Biochemist: The site's standout residue is a tyrosine next to the C-terminus of our target, a MarR family transcriptional regulator from Candidatus Bathyarchaeota. The binder is a nanobody, numbered sequentially.

Target: MHVIMTYGKDSFDRKLPEDFSLLCMLSNLGVTSRETALSSEEIAERIHLQTDSIARLITKLIDKGLVASIEVENIEKFYVTLDGVRRVLTLYS

Starting nanobody: QVQLQESGGGLVQAGGSLRLSCAASGSSIRFKLVGWYRQAPGKQREFVAISLLELSKYAGSVKGRFTISRDNAKNTVYLQMNSLEPEDTAVYYCNVLVGLTLYWGQGTQVTVSA

A model of the two together, with the target as the first chain:
């Protein structure tokens, strides 16, 4: 099926798996470096999803190498990797 | 509400250059995925160029001739088009991904005469 785009707001017919949707949202938030990494709780607040859902989807993205984790002051934080950024480009190209 | 306004289209001879602009309002384009697409008469809208952070990707037919760029301070996306060919004739649309929603401009006509 192809999407016929309209002017203004996209008539959203693209169906993304949940983890790739999170990947795109993290990228849009600029969560793309160690300096901008966010914890699961911070991500949940920004995206208005439950922390358990975020953790599950983050695990999938880490397994794919699209998100990385770091520890800052005993708190695990996450950011989109360069491969993750490339994947977002591929999803929309 | 997010709005995009393209400009810079027009009539140009083959071999010429044009620079398209896409002014965004209602959201910052910083960190956002931005792109250019085009639609020629009787054809489906096709990908031209896309940019995210420091990365860019181009359709094979325009690679080396077109360059996408942005100016975050002006909240504007650009498409520099060089070595234009008649086959580049189309309505050009910019877009930006905000959240999971793609927002599109109204388009600007580019016509390349032989």

Structural biologist: That is the target's Tyr92, which the binder's Leu33, Ile50, Leu97 and Leu102 initially surround. Every structure and binding effect we discuss is computed, not measured.

Biochemist: Does L100N, in CDR3, make a better or a worse binder?

Structural biologist: A far worse one, by prediction. Leu100 rests against the target's Phe12, Ser21 and Met25, whereas the asparagine variant has no reliable pose. A polar amide probably suits that greasy patch poorly.

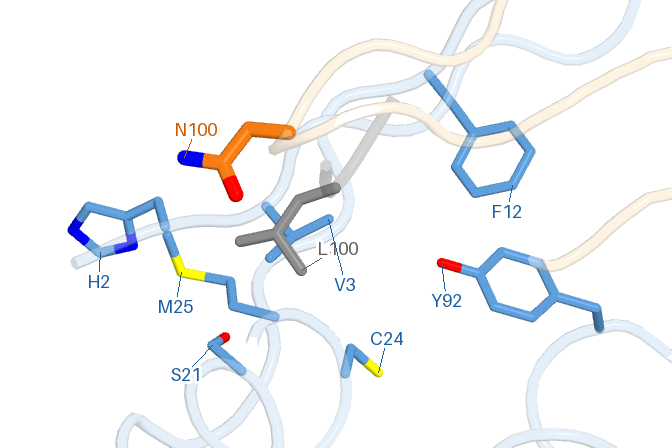
L100N near target Phe12, Ser21 and Met25, with the old side chain gray, the new orange and the target blue. In every panel, a dashed line is a polar contact in that particular model; the discussion ignores those that don't recur across predictions.

Biochemist: Would dropping K32Y from the panel mean missing a better binder?

Structural biologist: No, predicted binding declines steeply. Lys32 in CDR1 lies against the target's Asn28, and with tyrosine no convincing complex emerges. A rigid ring may not fit where a flexible chain does.

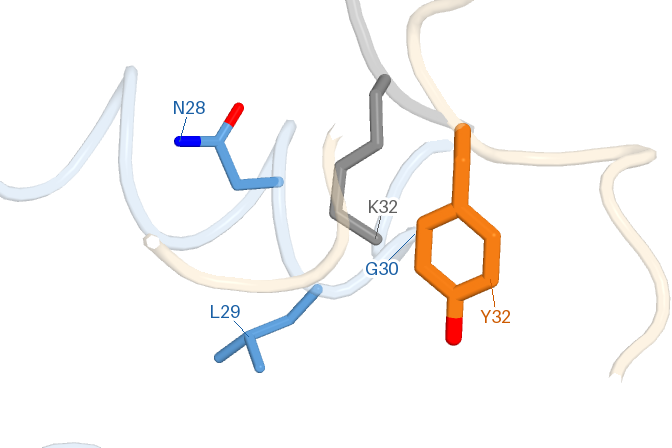
K32Y with target Asn28, Leu29 and Gly30.

Biochemist: Is L52F favourable or unfavourable?

Structural biologist: Strongly unfavourable in the model. Leu52 in CDR2 meets the target's Val85, Val88 and Leu89. Phenylalanine is also hydrophobic, yet leaves the placement uncertain, so I suspect its bulk.

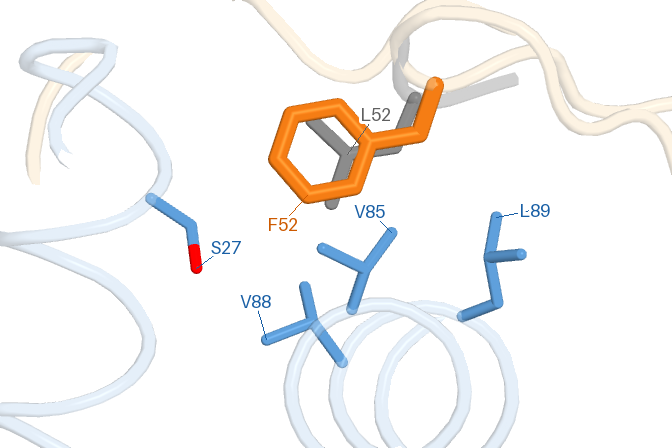
L52F with target Val85, Val88 and Leu89.

Biochemist: Is the L53N variant worth pursuing?

Structural biologist: Yes, it is predicted to bind better and becomes the current lead. Like leucine, this CDR2 asparagine touches the target's Thr32 and Val85, but it also hydrogen-bonds to Thr32, which plausibly explains the gain. Elsewhere, binder Phe31 picks up target Leu29, and binder Leu97 picks up target Asn28.

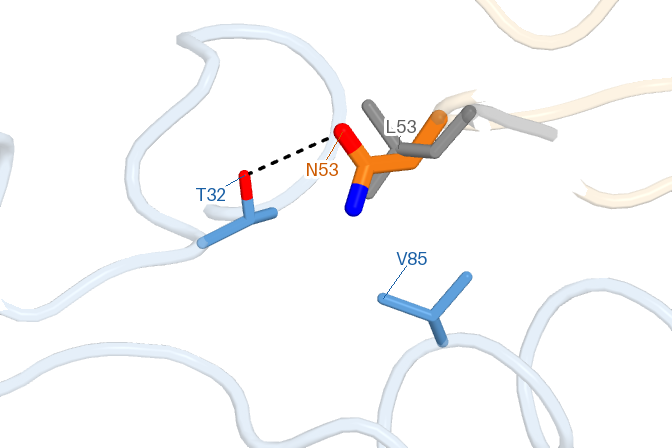
L53N with target Thr32 and Val85.

Biochemist: Does L97F hold the target more firmly than the current lead does?

Structural biologist: No, far less firmly, the prediction says. Leu97 in CDR3 sits against the target's Asn28 and Tyr92, with a backbone hydrogen bond to Asn28. Phenylalanine yields no trustworthy pose, perhaps because it crowds that space.

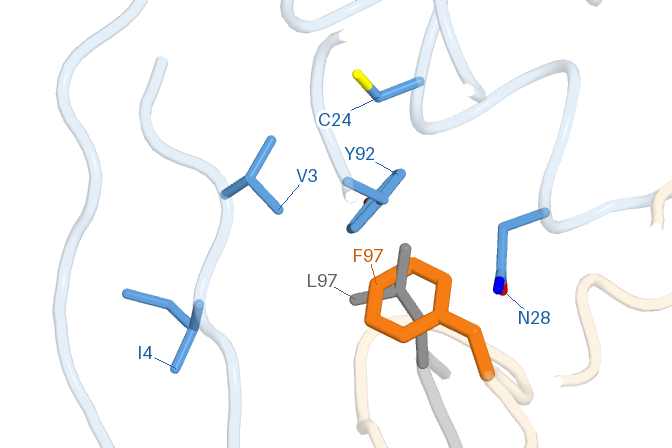
L97F with target Cys24, Asn28 and Tyr92.

Biochemist: Which way does L52Q shift affinity?

Structural biologist: Upward, as computed, so it joins L53N in the current lead. Glutamine trades leucine's contacts with target Val85, Val88 and Leu89 for hydrogen bonds to Ser27 and Asn28. Binder Leu55 loses target Leu82 and Leu89, and binder Gly99 loses its backbone bond to Asn28. The new bonds apparently outweigh all that: a slim polar chain can reach partners that leucine and phenylalanine cannot satisfy.

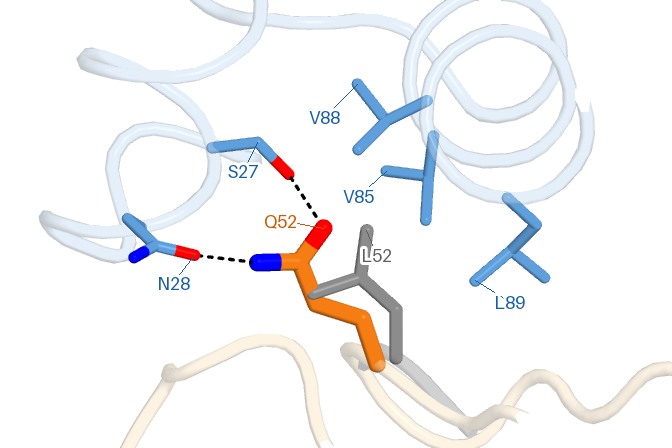
L52Q with target Ser27, Asn28, Val85, Val88 and Leu89.

Biochemist: Is the binder better or worse with L97Y?

Structural biologist: Much worse, by prediction. Tyrosine keeps target Asn28 and reaches Tyr7, but loses Tyr92 and the backbone bond. The binder shifts, pulling its Phe31 and Lys32 off their partners, and a new salt bridge from its Arg30 to target Glu35 evidently cannot compensate. Again, a ring seems too large.

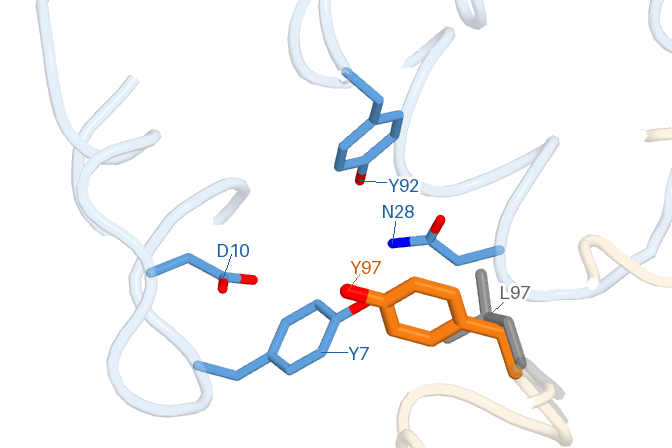
L97Y with target Tyr7, Asn28 and Tyr92.

Biochemist: If I drop K57R, do I miss a better binder?

Structural biologist: No, it is expected to bind about the same, so Lys57 stays in CDR2. Both residues hydrogen-bond to the target's terminal Ser93, with arginine leaning on Leu89 instead of Ser93. Either long, positive donor seems to serve.

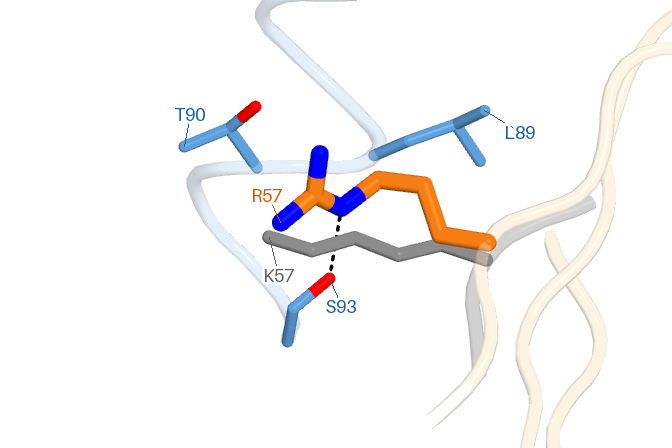
K57R with target Leu89 and Ser93.

Biochemist: Favourable or unfavourable for L55D?

Structural biologist: Very unfavourable, as modelled. Leu55 in CDR2 covers the target's Val85, while aspartate touches Leu82 in a displaced pose. A carboxylate is probably costly against this hydrophobic helix face.

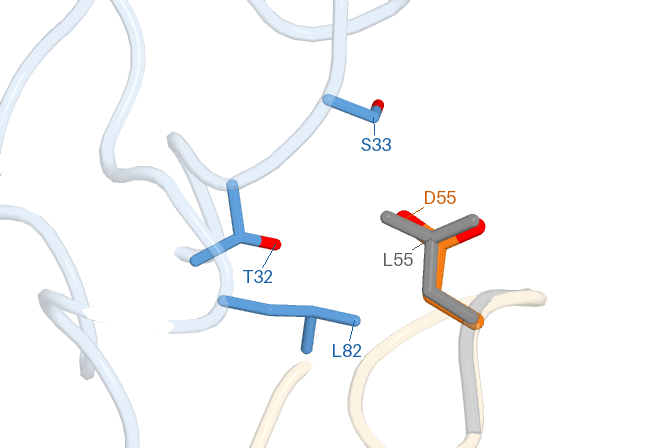
L55D with target Thr32, Ser33 and Leu82.

Biochemist: Is L102D worth pursuing?

Structural biologist: No, it is predicted to bind far worse. In the current lead, Leu102 of CDR3 lies against the target's Phe12. Aspartate gives no dependable pose, presumably because a small charged group cannot replace that nonpolar contact.

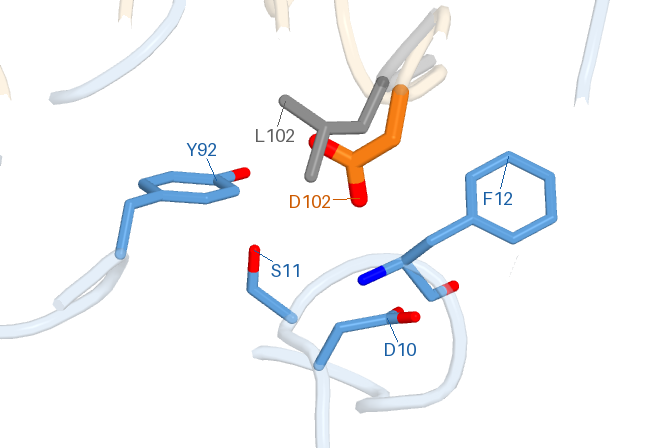
L102D with target Asp10, Phe12 and Tyr92.

Biochemist: Does L97S leave the target more firmly bound?

Structural biologist: No, much less firmly in the model. Serine touches target Asn28 but loses Tyr92 and the backbone bond. The pose moves, again pairing binder Arg30 with target Glu35 while binder Phe31 and Lys32 lose their original contacts. With both larger and smaller residues faring badly, leucine's size and shape seem to matter.

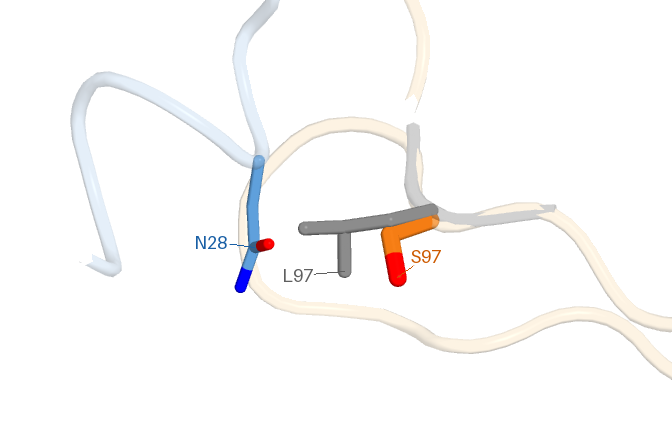
L97S with target Asn28.

Biochemist: In which direction does L100I move affinity?

Structural biologist: Downward, by prediction. Leu100 contacts the target's Ser21 and Met25, whereas isoleucine only grazes Met25. Alongside the asparagine trial, that suggests the position needs both nonpolar character and leucine's branching farther from the backbone.

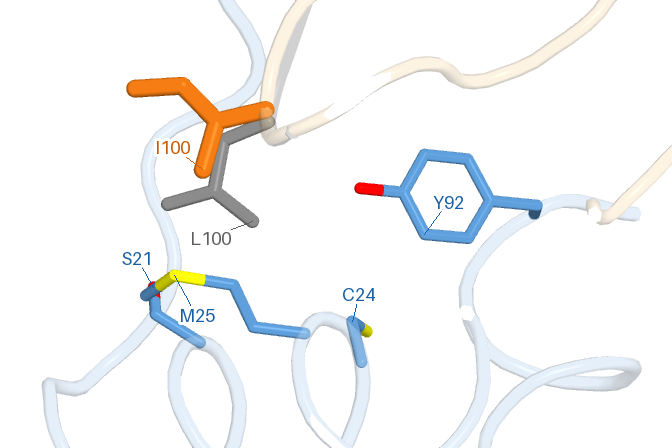
L100I with target Ser21 and Met25.

Biochemist: Does L102V make a better or a worse binder?

Structural biologist: A worse one, as computed, though less drastically than aspartate. Valine contacts target Tyr92 instead of Phe12, the pose shifts, and binder Leu55 regains target Leu82. Valine keeps the nonpolar character but may be too short.

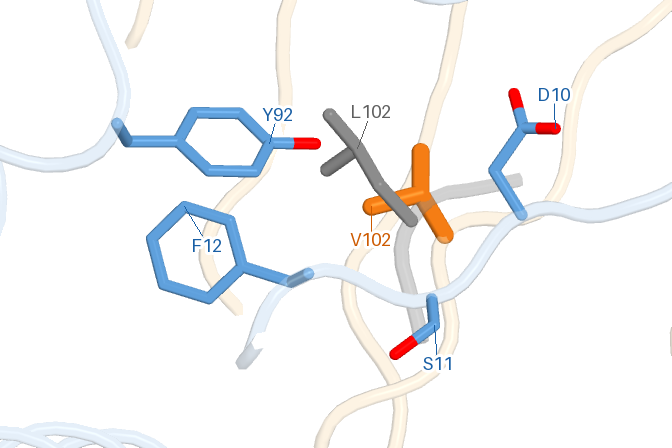
L102V with target Phe12 and Tyr92.

Biochemist: Would skipping K32Y on the current lead mean missing a better binder?

Structural biologist: No, predicted binding falls sharply here too. Tyrosine leaves target Asn28 for Leu29 and Gly30, and the binder moves. Its Arg30 pairs with target Glu35, but its Leu33 loses both target Val88 and a backbone bond to Asn28. The ring appears to disturb how CDR1 sits.

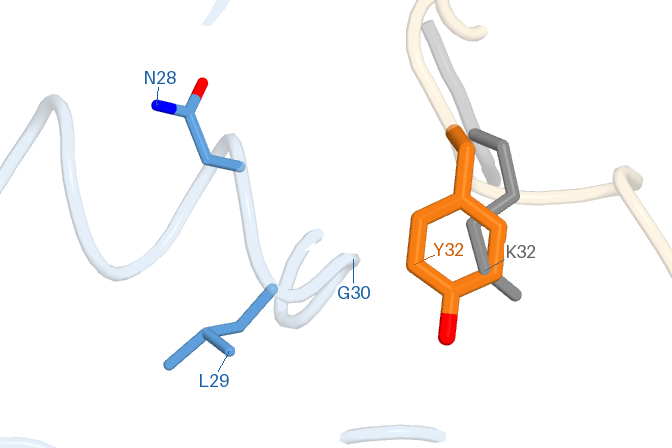
K32Y with target Asn28, Leu29 and Gly30.

Biochemist: Is L55Y favourable for binding?

Structural biologist: It is predicted to be highly unfavourable. Leucine's contact with target Val85 gives way to a complex that cannot be placed reliably. Taken with aspartate, this hints that a medium-sized aliphatic residue fits best.

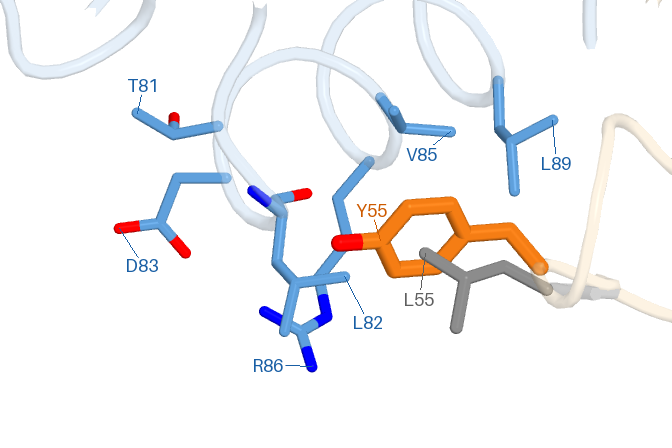
L55Y with target Leu82, Val85, Arg86 and Leu89.

Biochemist: Is K57G worth pursuing?

Structural biologist: No, modelled binding is far worse, with no credible pose. Glycine removes the side chain that bonds to target Ser93 and may also loosen the backbone. Since arginine is tolerated, I infer that a long donor matters.

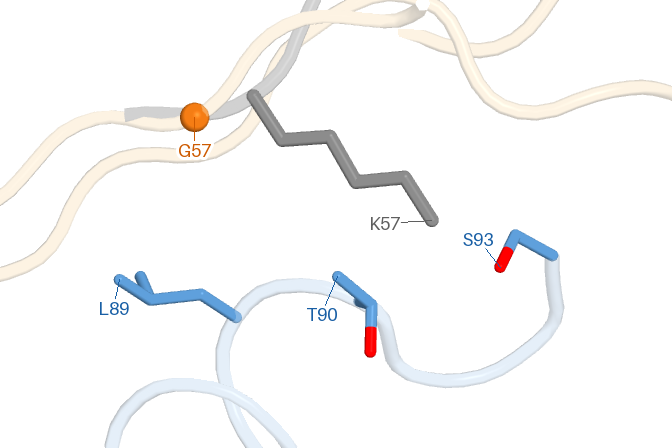
K57G with target Leu89, Thr90 and Ser93.

Biochemist: Which design is best overall?

Structural biologist: L52Q+L53N, which is predicted to bind far better than the start, with a confidently modelled interface.

Final nanobody: QVQLQESGGGLVQAGGSLRLSCAASGSSIRFKLVGWYRQAPGKQREFVAISQNELSKYAGSVKGRFTISRDNAKNTVYLQMNSLEPEDTAVYYCNVLVGLTLYWGQGTQVTVSA

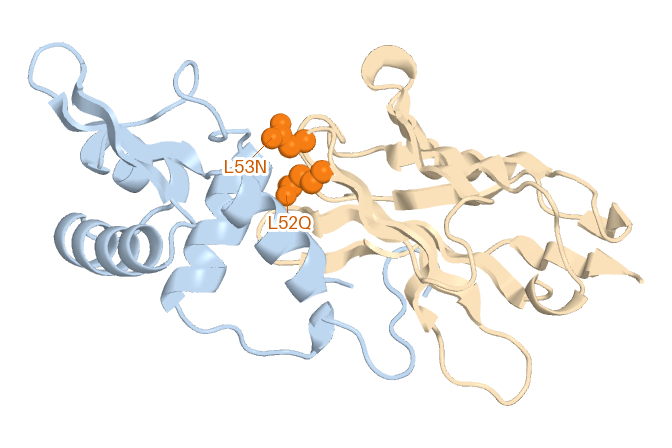
The final complex, with the target pale blue, the binder pale orange and the L52Q+L53N side chains as orange spheres.

Biochemist: So what does this target want from a binder?

Structural biologist: The predictions favour hydrogen-bonding side chains in CDR2: Gln52 for the target's Ser27 and Asn28, Asn53 for its Thr32, and lysine or arginine at 57 for its Ser93. They favour leucine at four binder positions: 55 against target Val85, 97 against Asn28 and Tyr92, 100 against Ser21 and Met25, and 102 against Phe12. Binder Lys32 is best kept beside target Asn28. Binder Leu33, Tyr37 and Ile50 also engage Tyr92, though no trial tests them.

The predictions disfavour the aromatic mutations tried at 32, 52, 55 and 97, and glycine at 57. They also argue against replacing those four leucines with small polar or acidic residues, and against even the close substitutes isoleucine at 100 and valine at 102.